# Recognizing a surface of mixed polarity on bacterial archease

A binder for this site on bacterial archease had to solve a problem of mixed chemistry. Leucine, proline, alanine and tyrosine offered nonpolar surface to bury, but they lay among acidic side chains, lysines and exposed loop backbone. Covering such a surface can displace water from polar groups, which then need other partners.

The target sequence: MDKQEQTQPSPDTAARPATAHAAVQPRWEHFEHKADIGVRGIGPSIESAFEQAALALVAVCTDPARVRPVVQVELQCAAPTPELLLVEWLNALIFEMATRKMLFSRFSVQIDDQKLRATVWGEPIDVARHEPAVEVKGATYAELVVQRAADGAWVAQCVVDV

The starting design, a helical minibinder of 85 residues: QDDEEEFYEEFIEFLEEYRDEFDEEDFEETLRILREQFDGDDETRRELKLMLAFFRWHRDNGDDNDFDRFKKKFLRALRRILLRR

Here is the predicted structure of the unmutated complex.
């Protein structure tokens, strides 16, 4: 009811200051890289950052908000490092979208050492609703970063070839 | 300088070890481009190191079909990195 006084709730009440990742809001970004597009996921965990990187990837092709998350697909991949695992993750999604003729808008990622398992949700491409723009050809190693920033946020990013 | 030249020489020697695994025309074209990138920047060198590590991992951990599929994509990905510059 009283929402007009959102000036600043007290930050020192019952907060968990030692758990900074709980304050990190998952988000994705694009960044420019010559004729191609960089995709970046940010989140409180490496899994969340990978989920956001996948949203960034889909956002190259369409508006993810226009993709209904109604058909479930499971996938997995593996790689020796988190950076290479990100590239495998994005390339697996590109492969699935191309071969199934689907777009995805929801992702649940689990990472255990060198292995990634995911459930992803989407639907078959509908040209009228999705207005797909460009097909991504592949994730590359350019600008490839997977790291935990000083504020506790995980960042997962690379350039994708369009 | 000398470390950069040494890296590219090592990378070329690695590729030569696997020459027979690739299409000859694609392989020779890739080597030509790689030698022209002798003074490549730090970003390119980092990307090549990642590609080398991933190649070795697939060789050691993939089954024969996974490795064959990876090899077919490898030279194309490498040339894309080199020709971007």
């Amino acid at each position: 009811m009283d929402k007009q006084e959102q000036t600043q709730p007290s930050p020192d009440t019952a907060a968990r200051p030692a758990t900074a990742h709980a304050a990190v809001q998952p988000r994705w970004e694009h960044f420019e890289h010559k004729a191609d597009i960089g995709v970046r996921g940010i989140g409180p965990s490496i899994e969340s950052a990978f989920e956001q990187a996948a949203l960034a990837l889909v956002a190259v092709c369409t508006d993810p908000a226009r993709v209904r998350p109604v058909v479930q697909v499971e996938l997995q991949c593996a790689a020796p490092t988190p950076e290479l695992l990100l590239v495998e993750w994005l390339n697996a999604l590109i492969f699935e979208m191309a071969t199934r003729k689907m777009l995805f808008s929801r992702f649940s990622v689990q990472i255990d050492d060198q292995k990634l398992r995911a459930t992803v949700w989407g639907e078959p491409i509908d040209v009228a609703r999705h207005e797909p723009a460009v097909e991504v050809k592949g994730a590359t190693y350019a600008e490839l970063v997977v790291q935990r920033a000083a504020d506790g946020a995980w960042v997962a990013q690379c350039v994708v070839d369009v | 300088q000398d470390d950069e030249e040494e890296f590219y020489e090592e990378f070329i020697e690695f590729l030569e070890e696997y020459r027979d695994e690739f299409d000859e025309e694609d392989f020779e074209e890739t080597l030509r481009i790689l030698r022209e990138q002798f003074d490549g920047d730090d970003e390119t060198r980092r990307e090549l190191k990642l590609m080398l590590a991933f190649f070795r991992w697939h060789r050691d951990n993939g089954d024969d079909n996974d490795f064959d599929r990876f090899k077919k994509k490898f030279l194309r990905a490498l040339r894309r990195i080199l020709l971007r510059r």

Nothing here was tested at the bench: the structures and all changes in binding came from computation. Each mutant carried a single mutation and was compared with the parent sequence, meaning the best design found up to that point.

## The binder helices around target Y141

The first mutation, F70Y, added a hydroxyl to a phenylalanine in helix 4 of the binder that had no consistent contact with the target. Computed binding went down. The mutant could not be placed on archease with confidence, and the contacts offered no explanation. One possibility was that F70 supported the binder's own fold, in surroundings that did not suit a polar group.

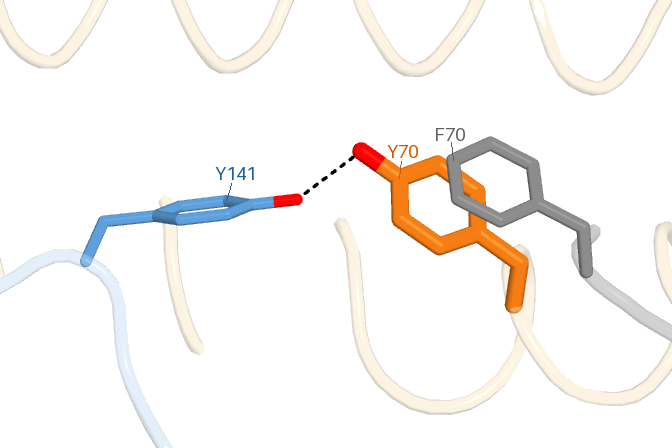
The binder's F70Y mutation is shown with target Y141, with the old side chain in gray, the new one in orange and target residues in blue. The close-ups each come from a single predicted structure, whose polar contacts are dashed; the text follows the consensus of the predictions, so the two can differ.

In helix 3 of the binder, M51 rested against Y141, a loop residue of the target. Replacing it with an aromatic residue, M51F, was predicted to be harmful. No reliable bound arrangement emerged, so there were no new contacts to inspect. A rigid phenyl ring may have been too bulky for the space that methionine had occupied beside the tyrosine.

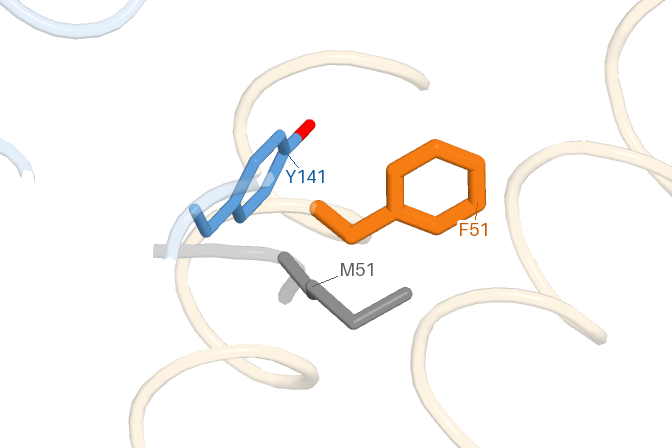
Binder position 51 is shown with the M51F mutation and target Y141.

The neighboring binder residue, L50, only grazed target L84 and L144. The mutation L50F was predicted to stabilize the complex, and the mutant became the parent sequence. The new ring lay against target E83, L84, Y141 and L144, spanning the gap between a helix and a loop, while binder W57 gained a hydrogen bond to target Q114. The likely reason was reach: phenylalanine could cover nonpolar surface that the shorter leucine had left largely open.

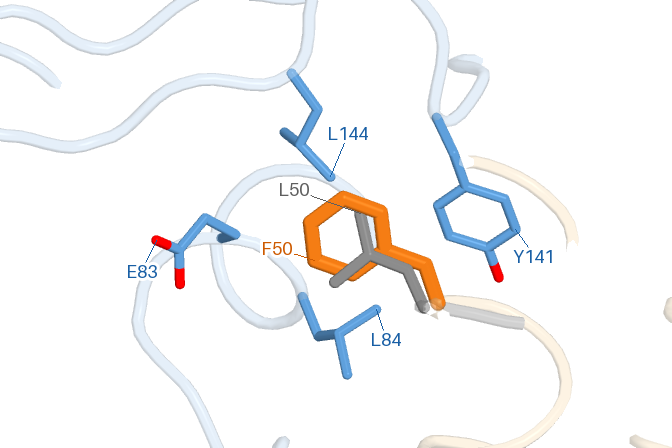
The binder's L50F mutation is shown among target E83, L84, Y141 and L144.

## Charged residues along the rim

R80, in helix 4 of the binder, formed a salt bridge with D161 on a target strand. R80E reversed its charge and gave a poorer predicted binder. The glutamate sat close to D161, so an attractive pair had become a pair of like charges. That repulsion plausibly contributed to the loss in this parent sequence, although the cost of an exposed charge can depend heavily on its surroundings.

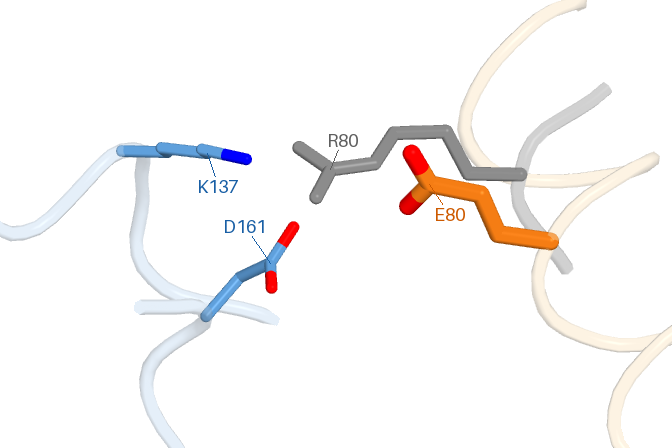
The R80E mutation in the binder is shown with target K137 and D161.

Binder R46, in helix 3, made a hydrogen bond to the backbone of target L144. With R46L, computed binding fell steeply, and the model no longer settled on a dependable position for the binder. A leucine side chain cannot donate a hydrogen bond, and it is much shorter than arginine. The size of the loss suggested that this link to the loop backbone helped to fix helix 3 in place, though the charge had been removed at the same time.

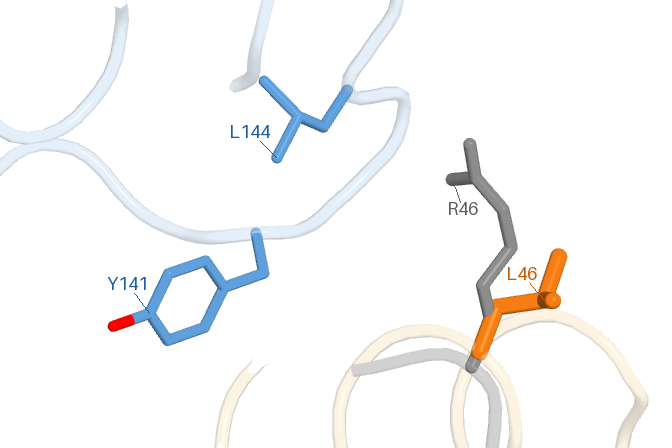
The binder's R46L mutation is shown with target Y141 and L144.

One helical turn away, binder E43 lay near target E143, another negative charge. E43W put a large, neutral aromatic group in its place and was computed to be strongly unfavorable. The resulting complex was too uncertain for its contacts to be interpreted. Removing a like charge evidently offered no net benefit, but this mutant alone could not distinguish a penalty for bulk from a need for the glutamate.

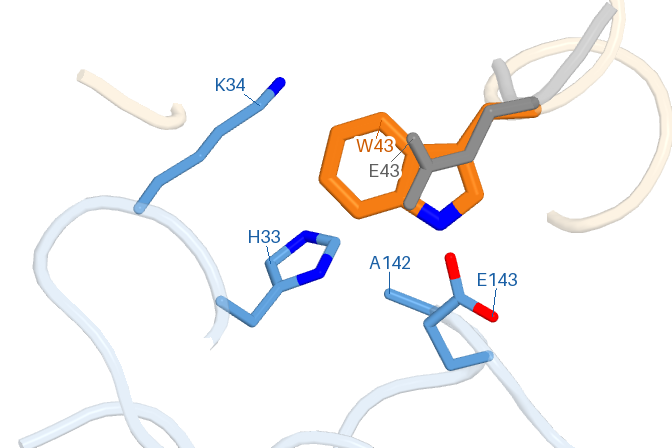
The E43W mutation in the binder is shown with target H33, K34, A142 and E143.

E43L replaced the same glutamate, beside target E143, with a smaller hydrophobic residue. It was predicted to destabilize the complex severely, and again no credible binding geometry was found. Since nonpolar residues of very different sizes had both fared badly, bulk was unlikely to be the whole cause. The position probably needed a polar or acidic group for reasons that the proximity of E143 did not reveal. The parent sequence kept E43.

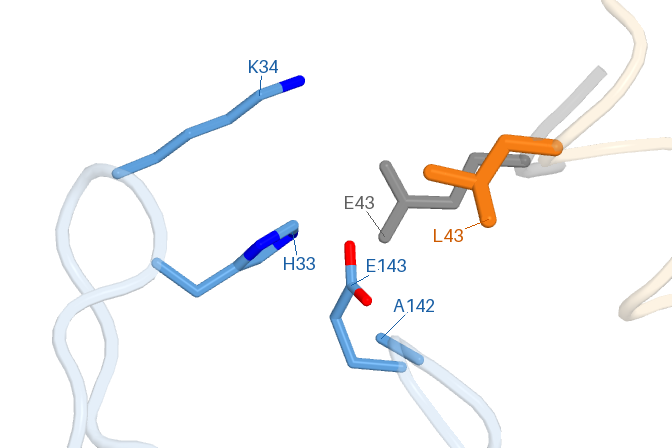
The E43L mutation in the binder is shown with target H33, K34, A142 and E143.

## The central face of helix 3

Binder F54 covered target A79 and P80 in a loop, along with L84 and E88 in the adjoining helix. The mutation F54H was predicted to be helpful and joined L50F in the parent sequence. Histidine nestled against target L84, V87, E88 and Y141, and made hydrogen bonds to E88 and Y141. Elsewhere, binder H58 gained a hydrogen bond to E88, and binder R76 came to lie against target K137 and form a salt bridge with D161. The bond from binder W57 to target Q114 was lost.

Histidine probably suited this spot because it kept a flat ring for packing while supplying nitrogens for the nearby polar groups. Phenylalanine could cover a carboxylate but could not give it a conventional hydrogen bond.

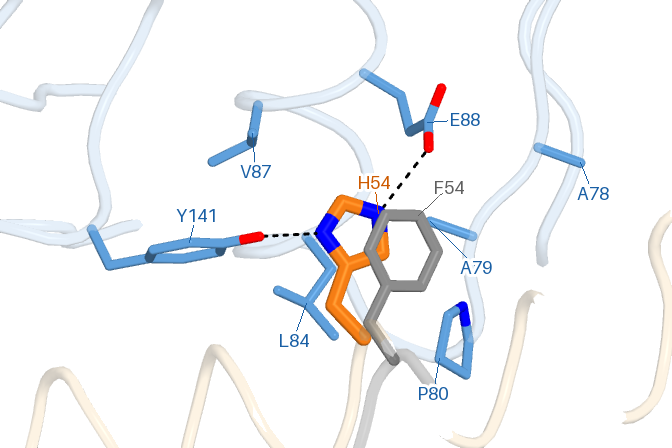
The binder's F54H mutation is shown among target A78, A79, P80, L84, V87, E88 and Y141.

In this new parent sequence, binder F50 still contacted target E83, L84, Y141 and L144. F50M left computed binding essentially unchanged, and phenylalanine was retained. Methionine touched only E83 and L144, while binder R76 and R80 lost their packing against target K137 and T140, respectively. The shrinking contact did not explain the even outcome. Taken with the original leucine, the result suggested that a long reach mattered more here than aromatic character.

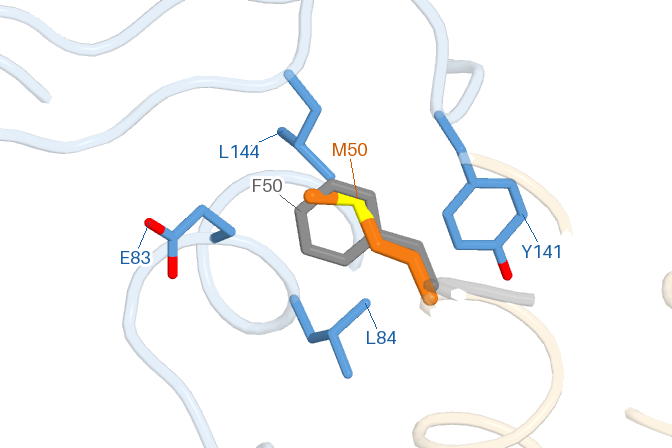
The F50M mutation in the binder is shown with target E83, L84, Y141 and L144.

M51L exchanged the binder methionine lying against target Y141 for a branched aliphatic residue. The mutant was a better predicted binder and became the parent sequence. Leucine leaned on the same tyrosine, and binder R76 ceased to pack against target K137, so no added contact accounted for the gain. Leucine favors helices and has less conformational freedom to lose than methionine. It may therefore have filled the space at a lower cost, without the bulk of the phenylalanine tried earlier.

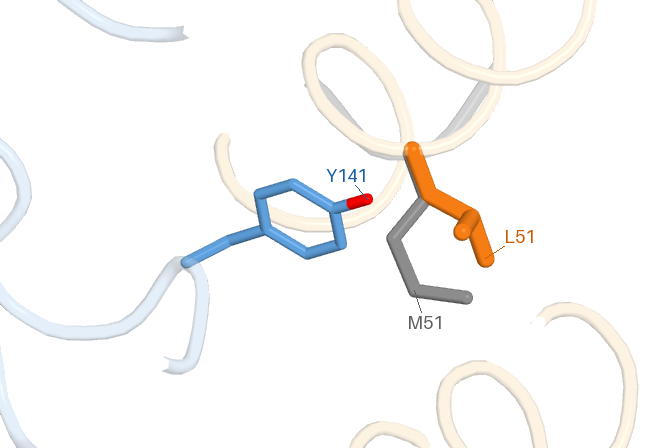
The binder's M51L mutation is shown beside target Y141.

Binder E47 lay along target Y141 and A142. Removing its charge with E47M was predicted to be harmless but brought no clear gain, so the parent sequence stood. Methionine lay along the same residues. This part of the loop seemed to need mainly the surface of an extended side chain, which either residue could supply.

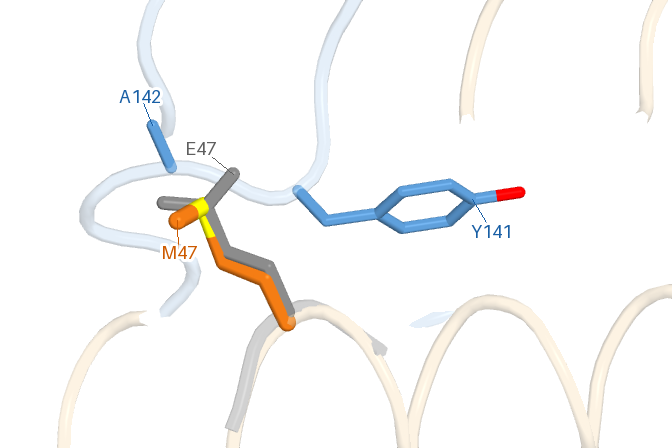
The E47M mutation in the binder is shown with target Y141 and A142.

## Helix 4 and the periphery

R69, in helix 4 of the binder, had no persistent partner on the target. After the conservative mutation R69K, computed binding stayed about level, and the change was not adopted. The lysine just brushed target F95. Such a marginal contact, with the positive charge preserved, was consistent with a position that contributed little directly to recognition.

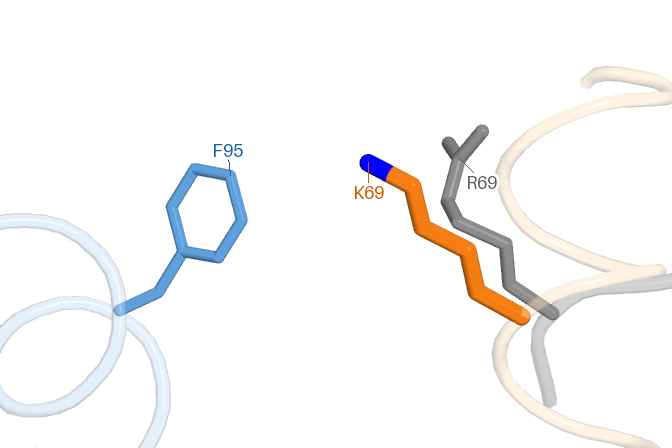
The binder's R69K mutation is shown with target F95.

By this stage, binder R76 was making only fleeting contact with target K137 and D161. R76K was computed to be roughly neutral, and arginine remained in the parent sequence. Lysine found no regular partner on the target. The contacts that R76 had acquired with F54H had already faded, so there was probably little left to lose.

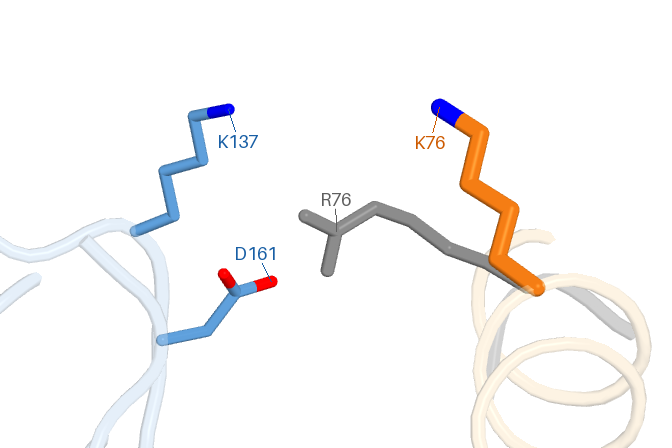
The R76K mutation in the binder is shown with target K137 and D161.

## Contacts with target E88, D36 and D161

Binder H54 packed against target L84, E88 and Y141, with hydrogen bonds to the glutamate and the tyrosine. H54L was computed to be unfavorable and was set aside. Leucine retained only the contact with L84. Binder H58 also lost its hydrogen bond to E88, and binder W57 exchanged a bond to the backbone of target A78 for one to Q114. Binder I81 came to rest on target Y141, and binder R84 moved away from the like charge of target K34, but these changes did not compensate. Both nonpolar residues seen at position 54 had thus been outperformed by histidine, supporting the inference that its hydrogen bonds mattered.

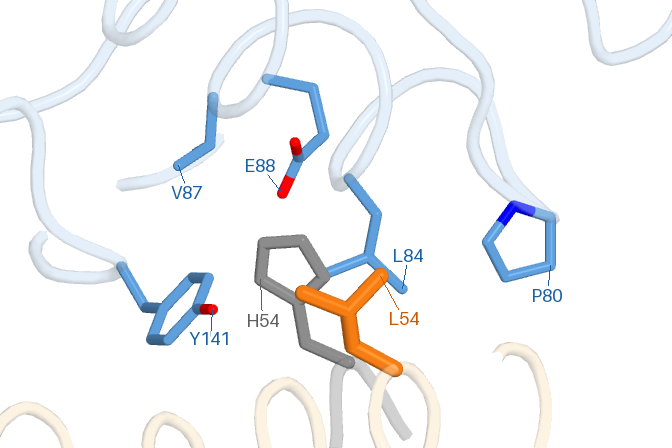
The binder's H54L mutation is shown among target P80, L84, V87, E88 and Y141.

R80E was then made in the parent sequence carrying L50F, M51L and F54H, where binder R80 formed salt bridges with target D36 and D161 and lay against T140. Computed binding hardly moved, and arginine was kept. The glutamate again sat near the like charge of D161, with the arginine's interactions gone. The contacts did not explain why a mutation that had been costly earlier was now tolerated. Perhaps the improved helix 3 face had made the complex less dependent on this edge.

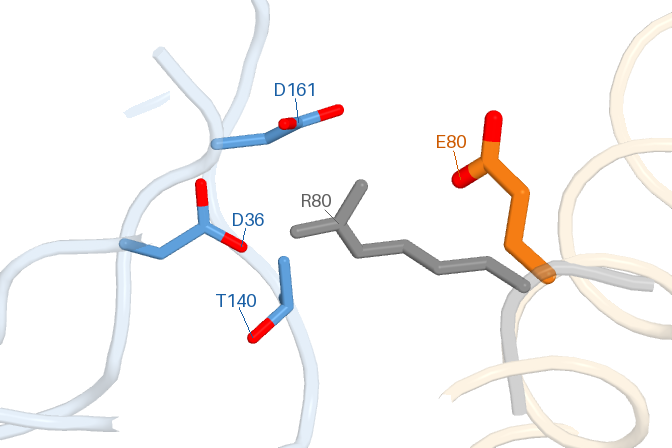
The R80E mutation in the binder is shown with target D36, T140 and D161.

## What the site asked of a binder

The best design overall combined L50F, M51L and F54H: QDDEEEFYEEFIEFLEEYRDEFDEEDFEETLRILREQFDGDDETRRELKFLLAHFRWHRDNGDDNDFDRFKKKFLRALRRILLRR

It was a far better predicted binder than the starting design, and its interface was modelled with confidence. In that complex, binder E43 made a hydrogen bond to target H33 and a salt bridge with K34, while remaining near E143. Those partners offered a possible explanation for the poor showing of both nonpolar replacements.

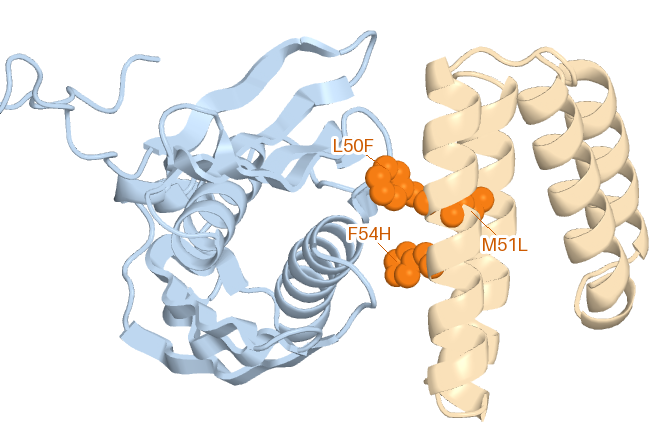
The whole final complex is shown with the target in pale blue, the binder in pale orange and the side chains that differ from the start as orange spheres.

The predictions favored an interface carried mainly by helix 3 of the binder. Position 50 called for a long hydrophobic side chain, phenylalanine or methionine, reaching toward target E83 and L144. Position 51 did best with a compact leucine against Y141. Position 54 favored histidine, which could both pack and hydrogen bond to E88 and Y141. Binder W57, over target A78, A79 and P80, and binder H58, bonded to E88, extended this face, although neither was mutated.

At the other end of the face, the predictions favored keeping binder E43 near target H33 and K34, and binder R46 on the backbone of L144. Position 47 accepted glutamate or methionine, and positions 69 and 76 accepted arginine or lysine. Arginine was the safer choice at position 80, opposite D36 and D161, though its value depended on the rest of the design. The changes computed to be worth avoiding were nonpolar residues at 43, 46 or 54, phenylalanine at 51 and tyrosine at 70.